# Shaping a minibinder against a Streptomyces I36 protein

A surface rich in aromatic rings poses a particular chemical problem: a binder must cover broad, water-shy faces while satisfying the polar groups among them. This site, on a Streptomyces protein of peptidase inhibitor family I36, combined tryptophans, tyrosines and a phenylalanine with acidic loops and exposed backbone. All structures and binding effects described here were computed, and none was measured.

Target sequence: MKKTARRAVAISGMTLAIGATLGAAPAFGFYAWQGDDYAYTTNGGRNAEVCDWEADGNKIKAQYRRDGSDTIKNWWNELGDGSCYPTPEGREINKMRVVEQRFAAPDVEGKWYYR

Starting minibinder, 67 residues: QFIEYVLKNKLSKKEFKKEHKKRLMALIAKAEAAAGSKDADAAAKELASFTKDSRVFYNENMKGQPQ

The binder initially met the site mainly through helices 2 and 3. Each trial applied one or more substitutions to the running best, beginning with this design.

## Trial 1: I28T

Judged against the running best, the I28T variant's predicted hold on the target was looser. In helix 2, I28 had rested against the target's F28 and Y31. Threonine is smaller and more polar, so it probably covered those rings less well, although the variant could not be placed reliably enough to tell. Isoleucine stayed.

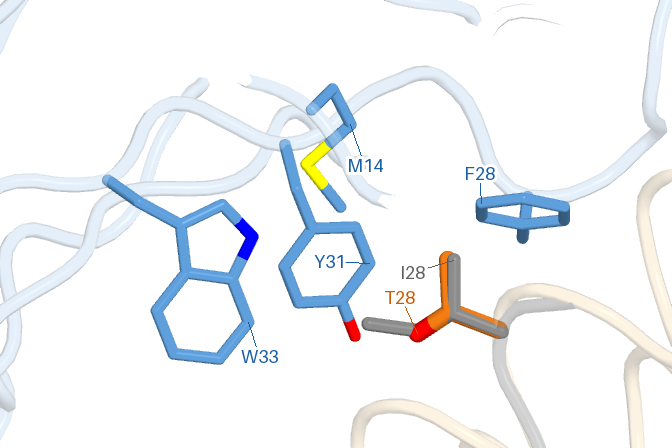
I28T overlaid on the earlier pose near target F28, Y31 and W33, with the old side chain gray, the new one orange and target residues blue. Throughout, dashed lines are the polar contacts of just the one model drawn; the text follows the consensus of the predictions, so the two can differ.

## Trial 2: H20K, A31E, E32D

The H20K, A31E, E32D variant was set against the running best, and its predicted binding was far inferior. Along helix 2, H20 had lain against the target's W53, and A31 and E32 against its F28. No dependable pose emerged. Losing the histidine ring or crowding carboxylates beside a phenylalanine could each have hurt, but the effects could not be separated. None was kept.

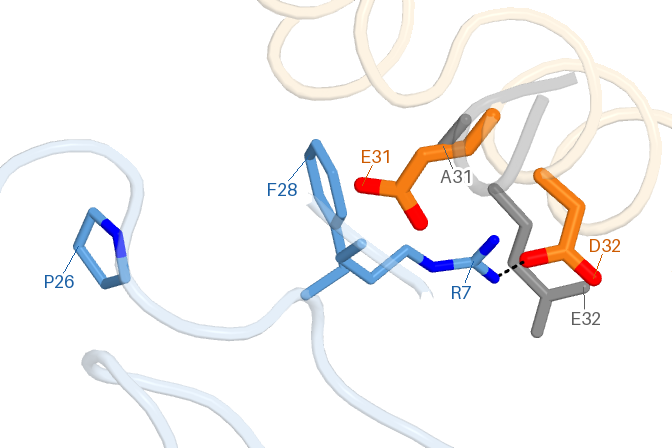
A31E and E32D near target R7, P26 and F28.

## Trial 3: K17Y, L24I, I28P

Engineered into the running best, K17Y, L24I and I28P greatly loosened modelled binding, leaving the pose uncertain. K17 had contacted the target's W53, hydrogen-bonded to its backbone and formed a salt bridge with D81. L24 had covered target W33 and Y38, and I28 the neighbouring rings. Tyrosine lacks lysine's charge, isoleucine branches closer to the backbone than leucine, and proline tends to break helices. Any of these might have contributed, and all were discarded.

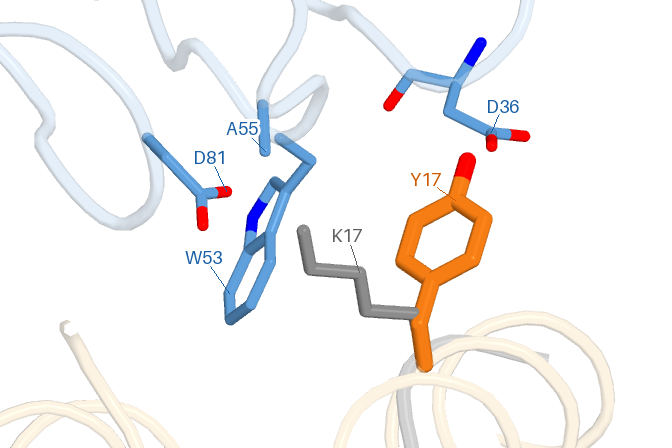
K17Y overlaid on the earlier pose near target D36, W53 and D81.

## Trial 4: F16G

Predicted binding under F16G was severely impaired, and the binder had no convincing placement. F16, in helix 2, had leaned on the target's W53. Glycine removes the ring and makes a helix more flexible, so both the contact and its support probably suffered. Phenylalanine was retained.

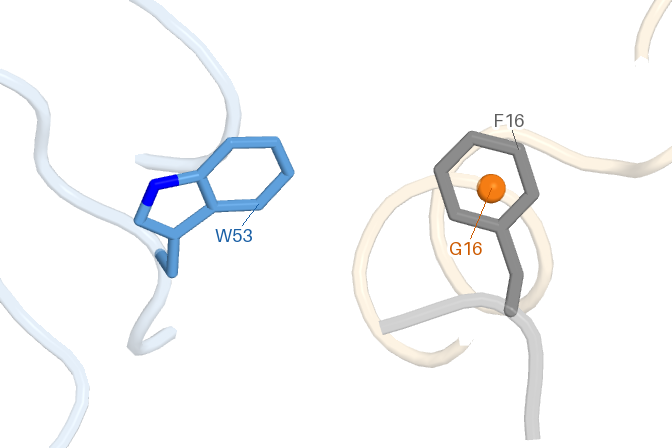
F16G beside target W53.

## Trial 5: A44S

With A44S, binding was expected to stay level with the running best. In helix 3, A44 had only grazed the target's F28, whereas serine settled against its A27. Exchanging small side chains at this peripheral contact apparently mattered little, and alanine remained.

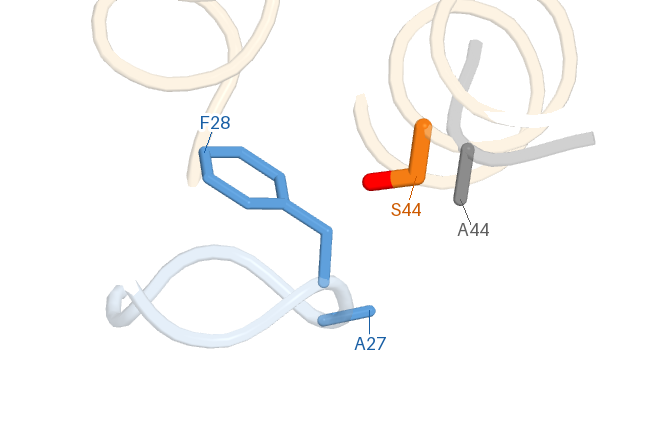
A44S near target A27 and F28.

## Trial 6: T51H

Judged against the running best, T51H conferred improved binding in the prediction. From helix 3, threonine had scarcely reached the target's Y31, Y38 and Y40. Histidine nestled against these tyrosines and hydrogen-bonded to Y31 and Y38. A longer side chain ending in a polar ring plausibly suited a cluster offering both aromatic faces and hydroxyl groups. This variant became the running best.

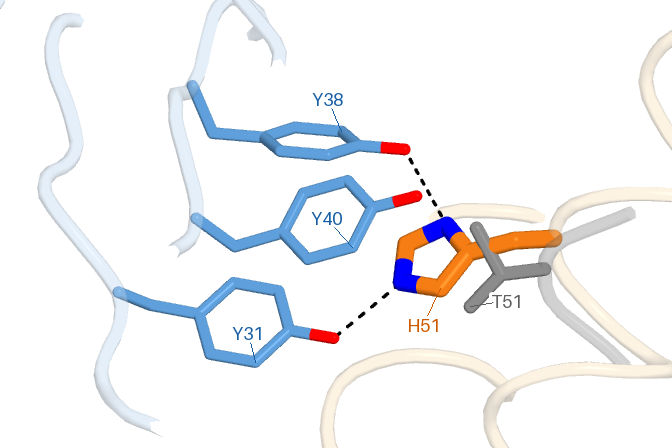
T51H among target Y31, Y38 and Y40.

## Trial 7: K13R, R55E

With K13R and R55E, the computed hold on the target was firmer than that of the running best. In helix 2, K13 had brushed the target's D81, and arginine brushed its A55 instead. In helix 3, R55 had by then been touching target W53 and C84, while glutamate touched only C84. Binder K21 also lost its contact with target W33, and H51 its hydrogen bond to Y38. These contacts did not explain the gain, and neither substitution could be credited alone. Both were carried forward.

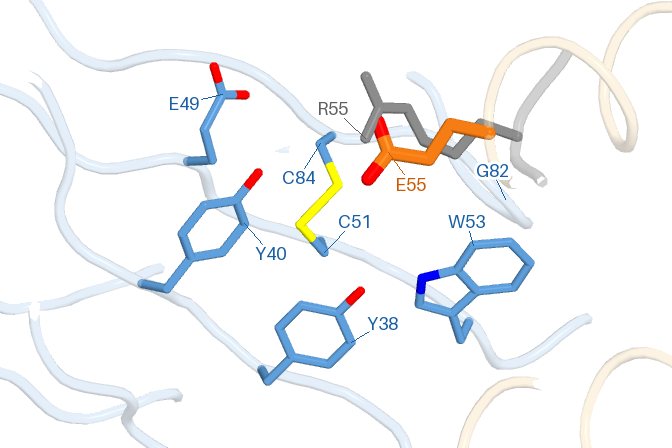
R55E near target W53, G82 and C84.

## Trial 8: L24D, H51Y

Set against the running best, the L24D, H51Y variant was predicted to bind far less well. No trustworthy pose showed what became of L24's contacts with target W33 and Y38, or H51's with the tyrosine cluster. Burying aspartate against aromatic rings is generally costly, and tyrosine may have been too bulky at position 51. Neither was kept.

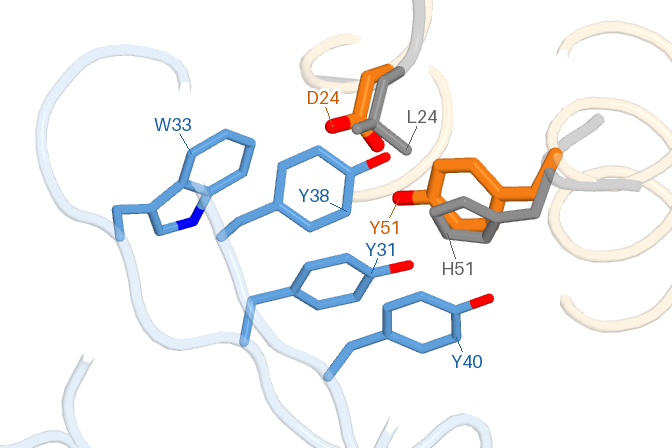
L24D and H51Y overlaid on the earlier pose near target Y31, W33, Y38 and Y40.

## Trial 9: N59H

Introduced into the running best, N59H preserved predicted binding. N59, in helix 3, had hydrogen-bonded to the backbone of the target's G82. Histidine found no lasting partner, while binder H51 regained its bond to target Y38. The loss and gain may have offset each other. Asparagine stayed.

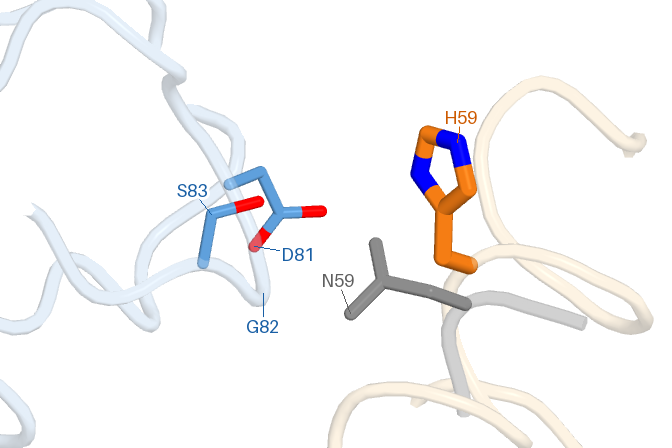
N59H near target D81, G82 and S83.

## Trial 10: L24D, E55T

Modelled binding under L24D and E55T was greatly impaired, with no reliable pose. Leucine's nonpolar cover for target W33 and Y38 again gave way to a charge, while the glutamate touching target C84 became a shorter threonine. Aspartate's presence in both this trial and trial 8 made it the likelier cause, although it was never tested alone. The running best was unchanged.

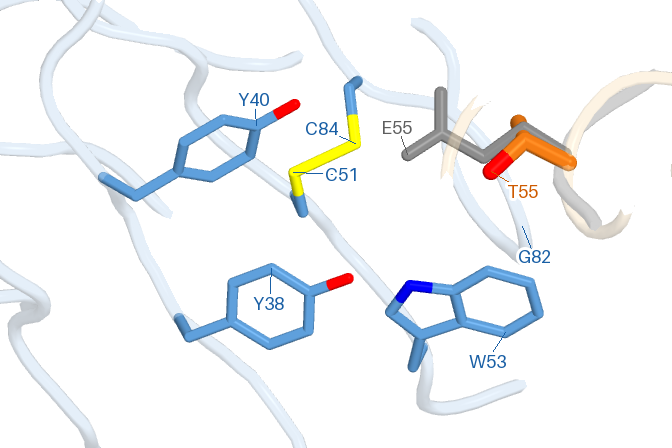
E55T overlaid on the earlier pose near target Y38, W53 and C84.

## Trial 11: Y58I

With Y58I, binding was expected to fall far below the running best. From helix 3, Y58 had spanned the target's W53, D81 and G82 and hydrogen-bonded to D81. Isoleucine still touched W53 and G82 but lost D81. The pose shifted, and binder N59 lost its bond to the G82 backbone. Nonpolar bulk apparently could not replace tyrosine's reach and hydroxyl, so Y58 remained.

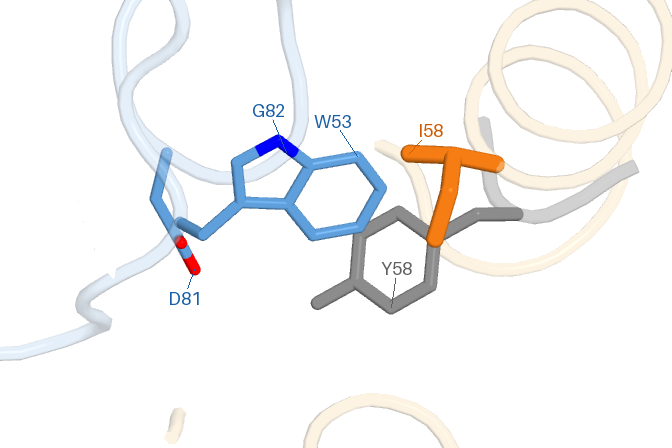
Y58I near target W53, D81 and G82.

## Trial 12: M25L, N59H, M62I

Judged against the running best, M25L, N59H and M62I conferred improved predicted binding. In helix 2, leucine maintained methionine's contact with the target's W33. In helix 3, H59 kept the G82 backbone bond, rested against G82 and added a hydrogen bond to target S83. Position 62 stayed clear of the target with either residue. New contacts also joined binder L24 to target Y31, binder A35 to target A24, and binder A44 to target F28.

Because N59H alone had made no appreciable difference, its companions may have helped seat the histidine or contributed in their own right. All three entered the running best.

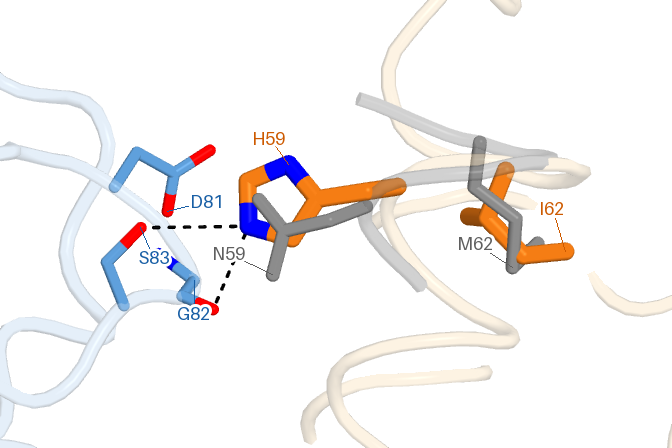
N59H and M62I, with target D81, G82 and S83.

## Trial 13: I28Q, E32M

Compared with the running best, the I28Q, E32M variant's predicted hold was much looser. I28 had been touching the target's Y31, and glutamine touched both Y31 and F28. Methionine kept E32's contact with F28. Binder A35 lost target A24, while E55 exchanged its close fit against target C84 for a backbone hydrogen bond there and contact with S83.

The contacts offered no clear explanation. As with threonine in trial 1, a polar group at position 28 may have suited the rings poorly, though E32M could also have contributed. Both were dropped.

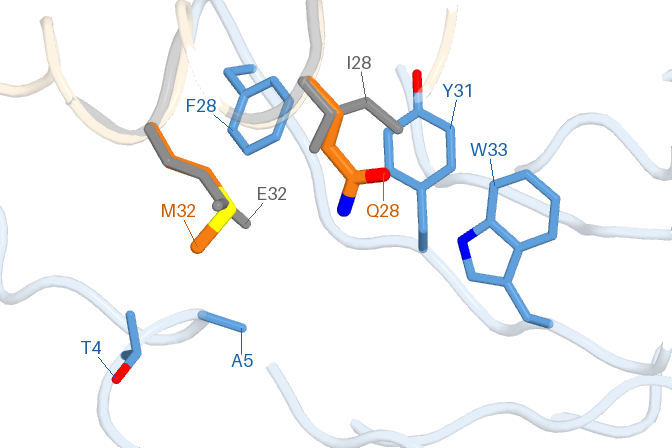
I28Q and E32M near target F28, Y31 and W33, with the old binder overlaid on the new pose.

## Trial 14: K17I, A31Y, E55H

The K17I, A31Y, E55H variant was set against the running best, and its computed binding was inferior. I17 touched target D36 and W53 but lacked lysine's backbone bond and D81 salt bridge. The binder's new Y31 kept contact with target F28 and hydrogen-bonded to its backbone. H55 reached beyond target C84 to W53, G82 and S83, bonding to the G82 backbone.

The pose shifted. Binder R13 paired with target D81, H20 met Y38 and A48 met F28, while binder E32, A35 and A44 lost contacts. Losing K17's polar bonds may have outweighed the additions, but the cause remained unresolved. None was adopted.

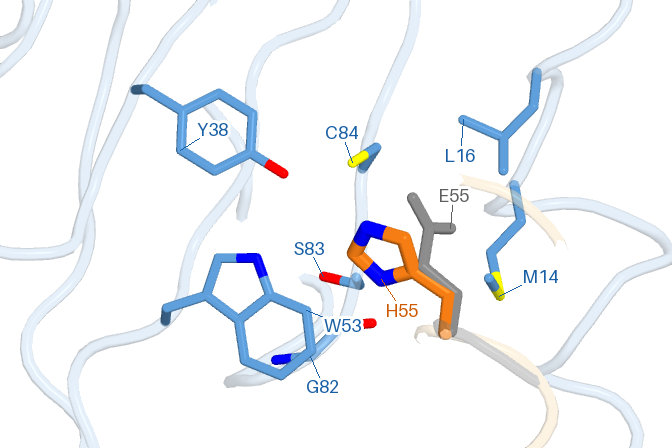
E55H near target W53, G82, S83 and C84, with the old binder overlaid on the new pose.

## Trial 15: K17V, K21Y, A35L

Engineered into the running best, K17V, K21Y and A35L sharply loosened predicted binding, and no credible pose remained. K21, in helix 2, had bonded to the target's G35 backbone and paired with D36, much as K17 did with W53 and D81. Removing both charges probably left those acidic loops poorly matched. Leucine might also have crowded target A24, which A35 had touched from a binder loop. All were discarded.

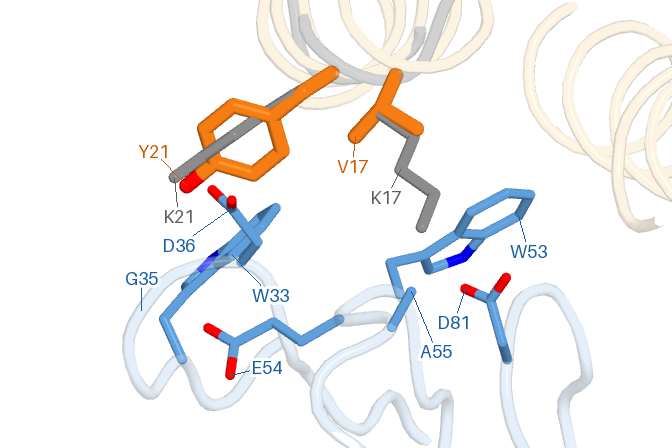
K17V and K21Y overlaid on the earlier pose near target G35, D36, W53 and D81.

## Trial 16: A40S, Y58K

Predicted binding under A40S and Y58K was heavily impaired. In helix 3, serine lost A40's faint contact with the target's A27. K58 touched target W53 and G82 but, despite its charge, did not engage D81. Binder R13 paired with D81, and I28 and E55 gained contacts, but A35 lost target A24, and H51 and H59 lost their bonds to Y38 and G82 respectively. The resemblance to trial 11 pointed to the missing tyrosine as the likelier cause. Neither substitution was kept.

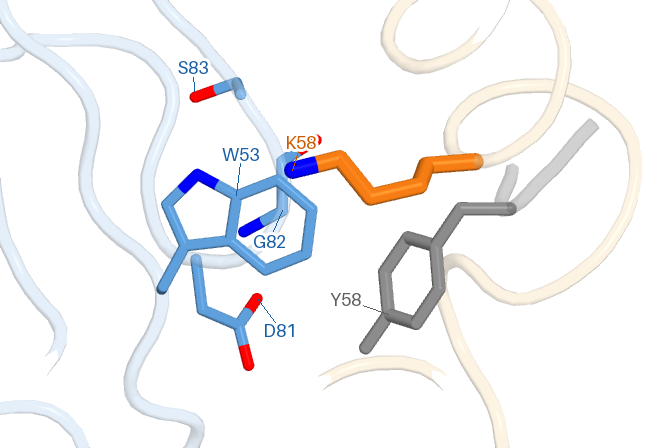
Y58K near target W53, D81, G82 and S83.

## The resulting design

The best design overall came from trial 12 and carried K13R, M25L, T51H, R55E, N59H and M62I. Its interface was modelled with confidence, and its predicted binding was far better than that of the starting design.

Final sequence: QFIEYVLKNKLSRKEFKKEHKKRLLALIAKAEAAAGSKDADAAAKELASFHKDSEVFYHENIKGQPQ

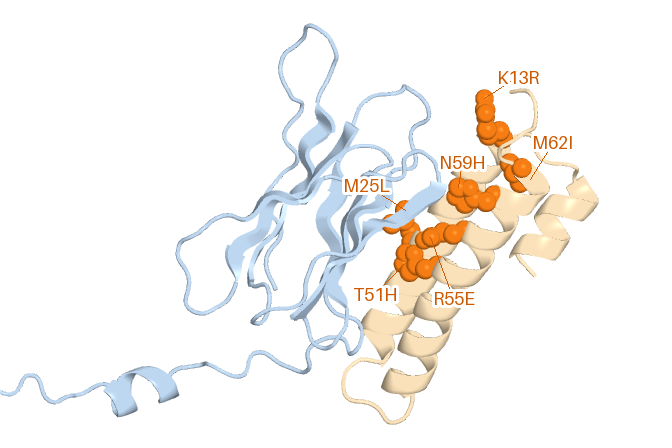
The final complex, with the target pale blue, the binder pale orange and side chains that differ from the start shown as orange spheres.

## What this target wants

The predictions favored aromatic and aliphatic cover for the target's rings: binder F16 and H20 against W53, L24 and L25 against W33, and I28 against Y31. They also favored side chains that combine a ring with hydrogen bonding, namely histidine at binder position 51 for the tyrosine cluster and tyrosine at 58 for W53, D81 and G82. Single substitutions supported the choices at positions 16, 28, 51 and 58 most directly.

Around these, the favored design paired binder K17 and K21 with target D81 and D36, and bonded K63 to the D81 backbone. Alanines at binder positions 31, 35 and 44 fitted against the target loop spanning A24 to F28. E55 and H59 helped only as parts of combinations.

The predictions argued against glycine at 16, polar residues or proline at 28, and isoleucine or lysine at 58. Aspartate at 24 and loss of the lysines at 17 and 21 were also disfavored, though only in combined changes. Extra contacts did not by themselves mean stronger predicted binding, which seemed to depend more on matching each side chain's chemistry to its partner.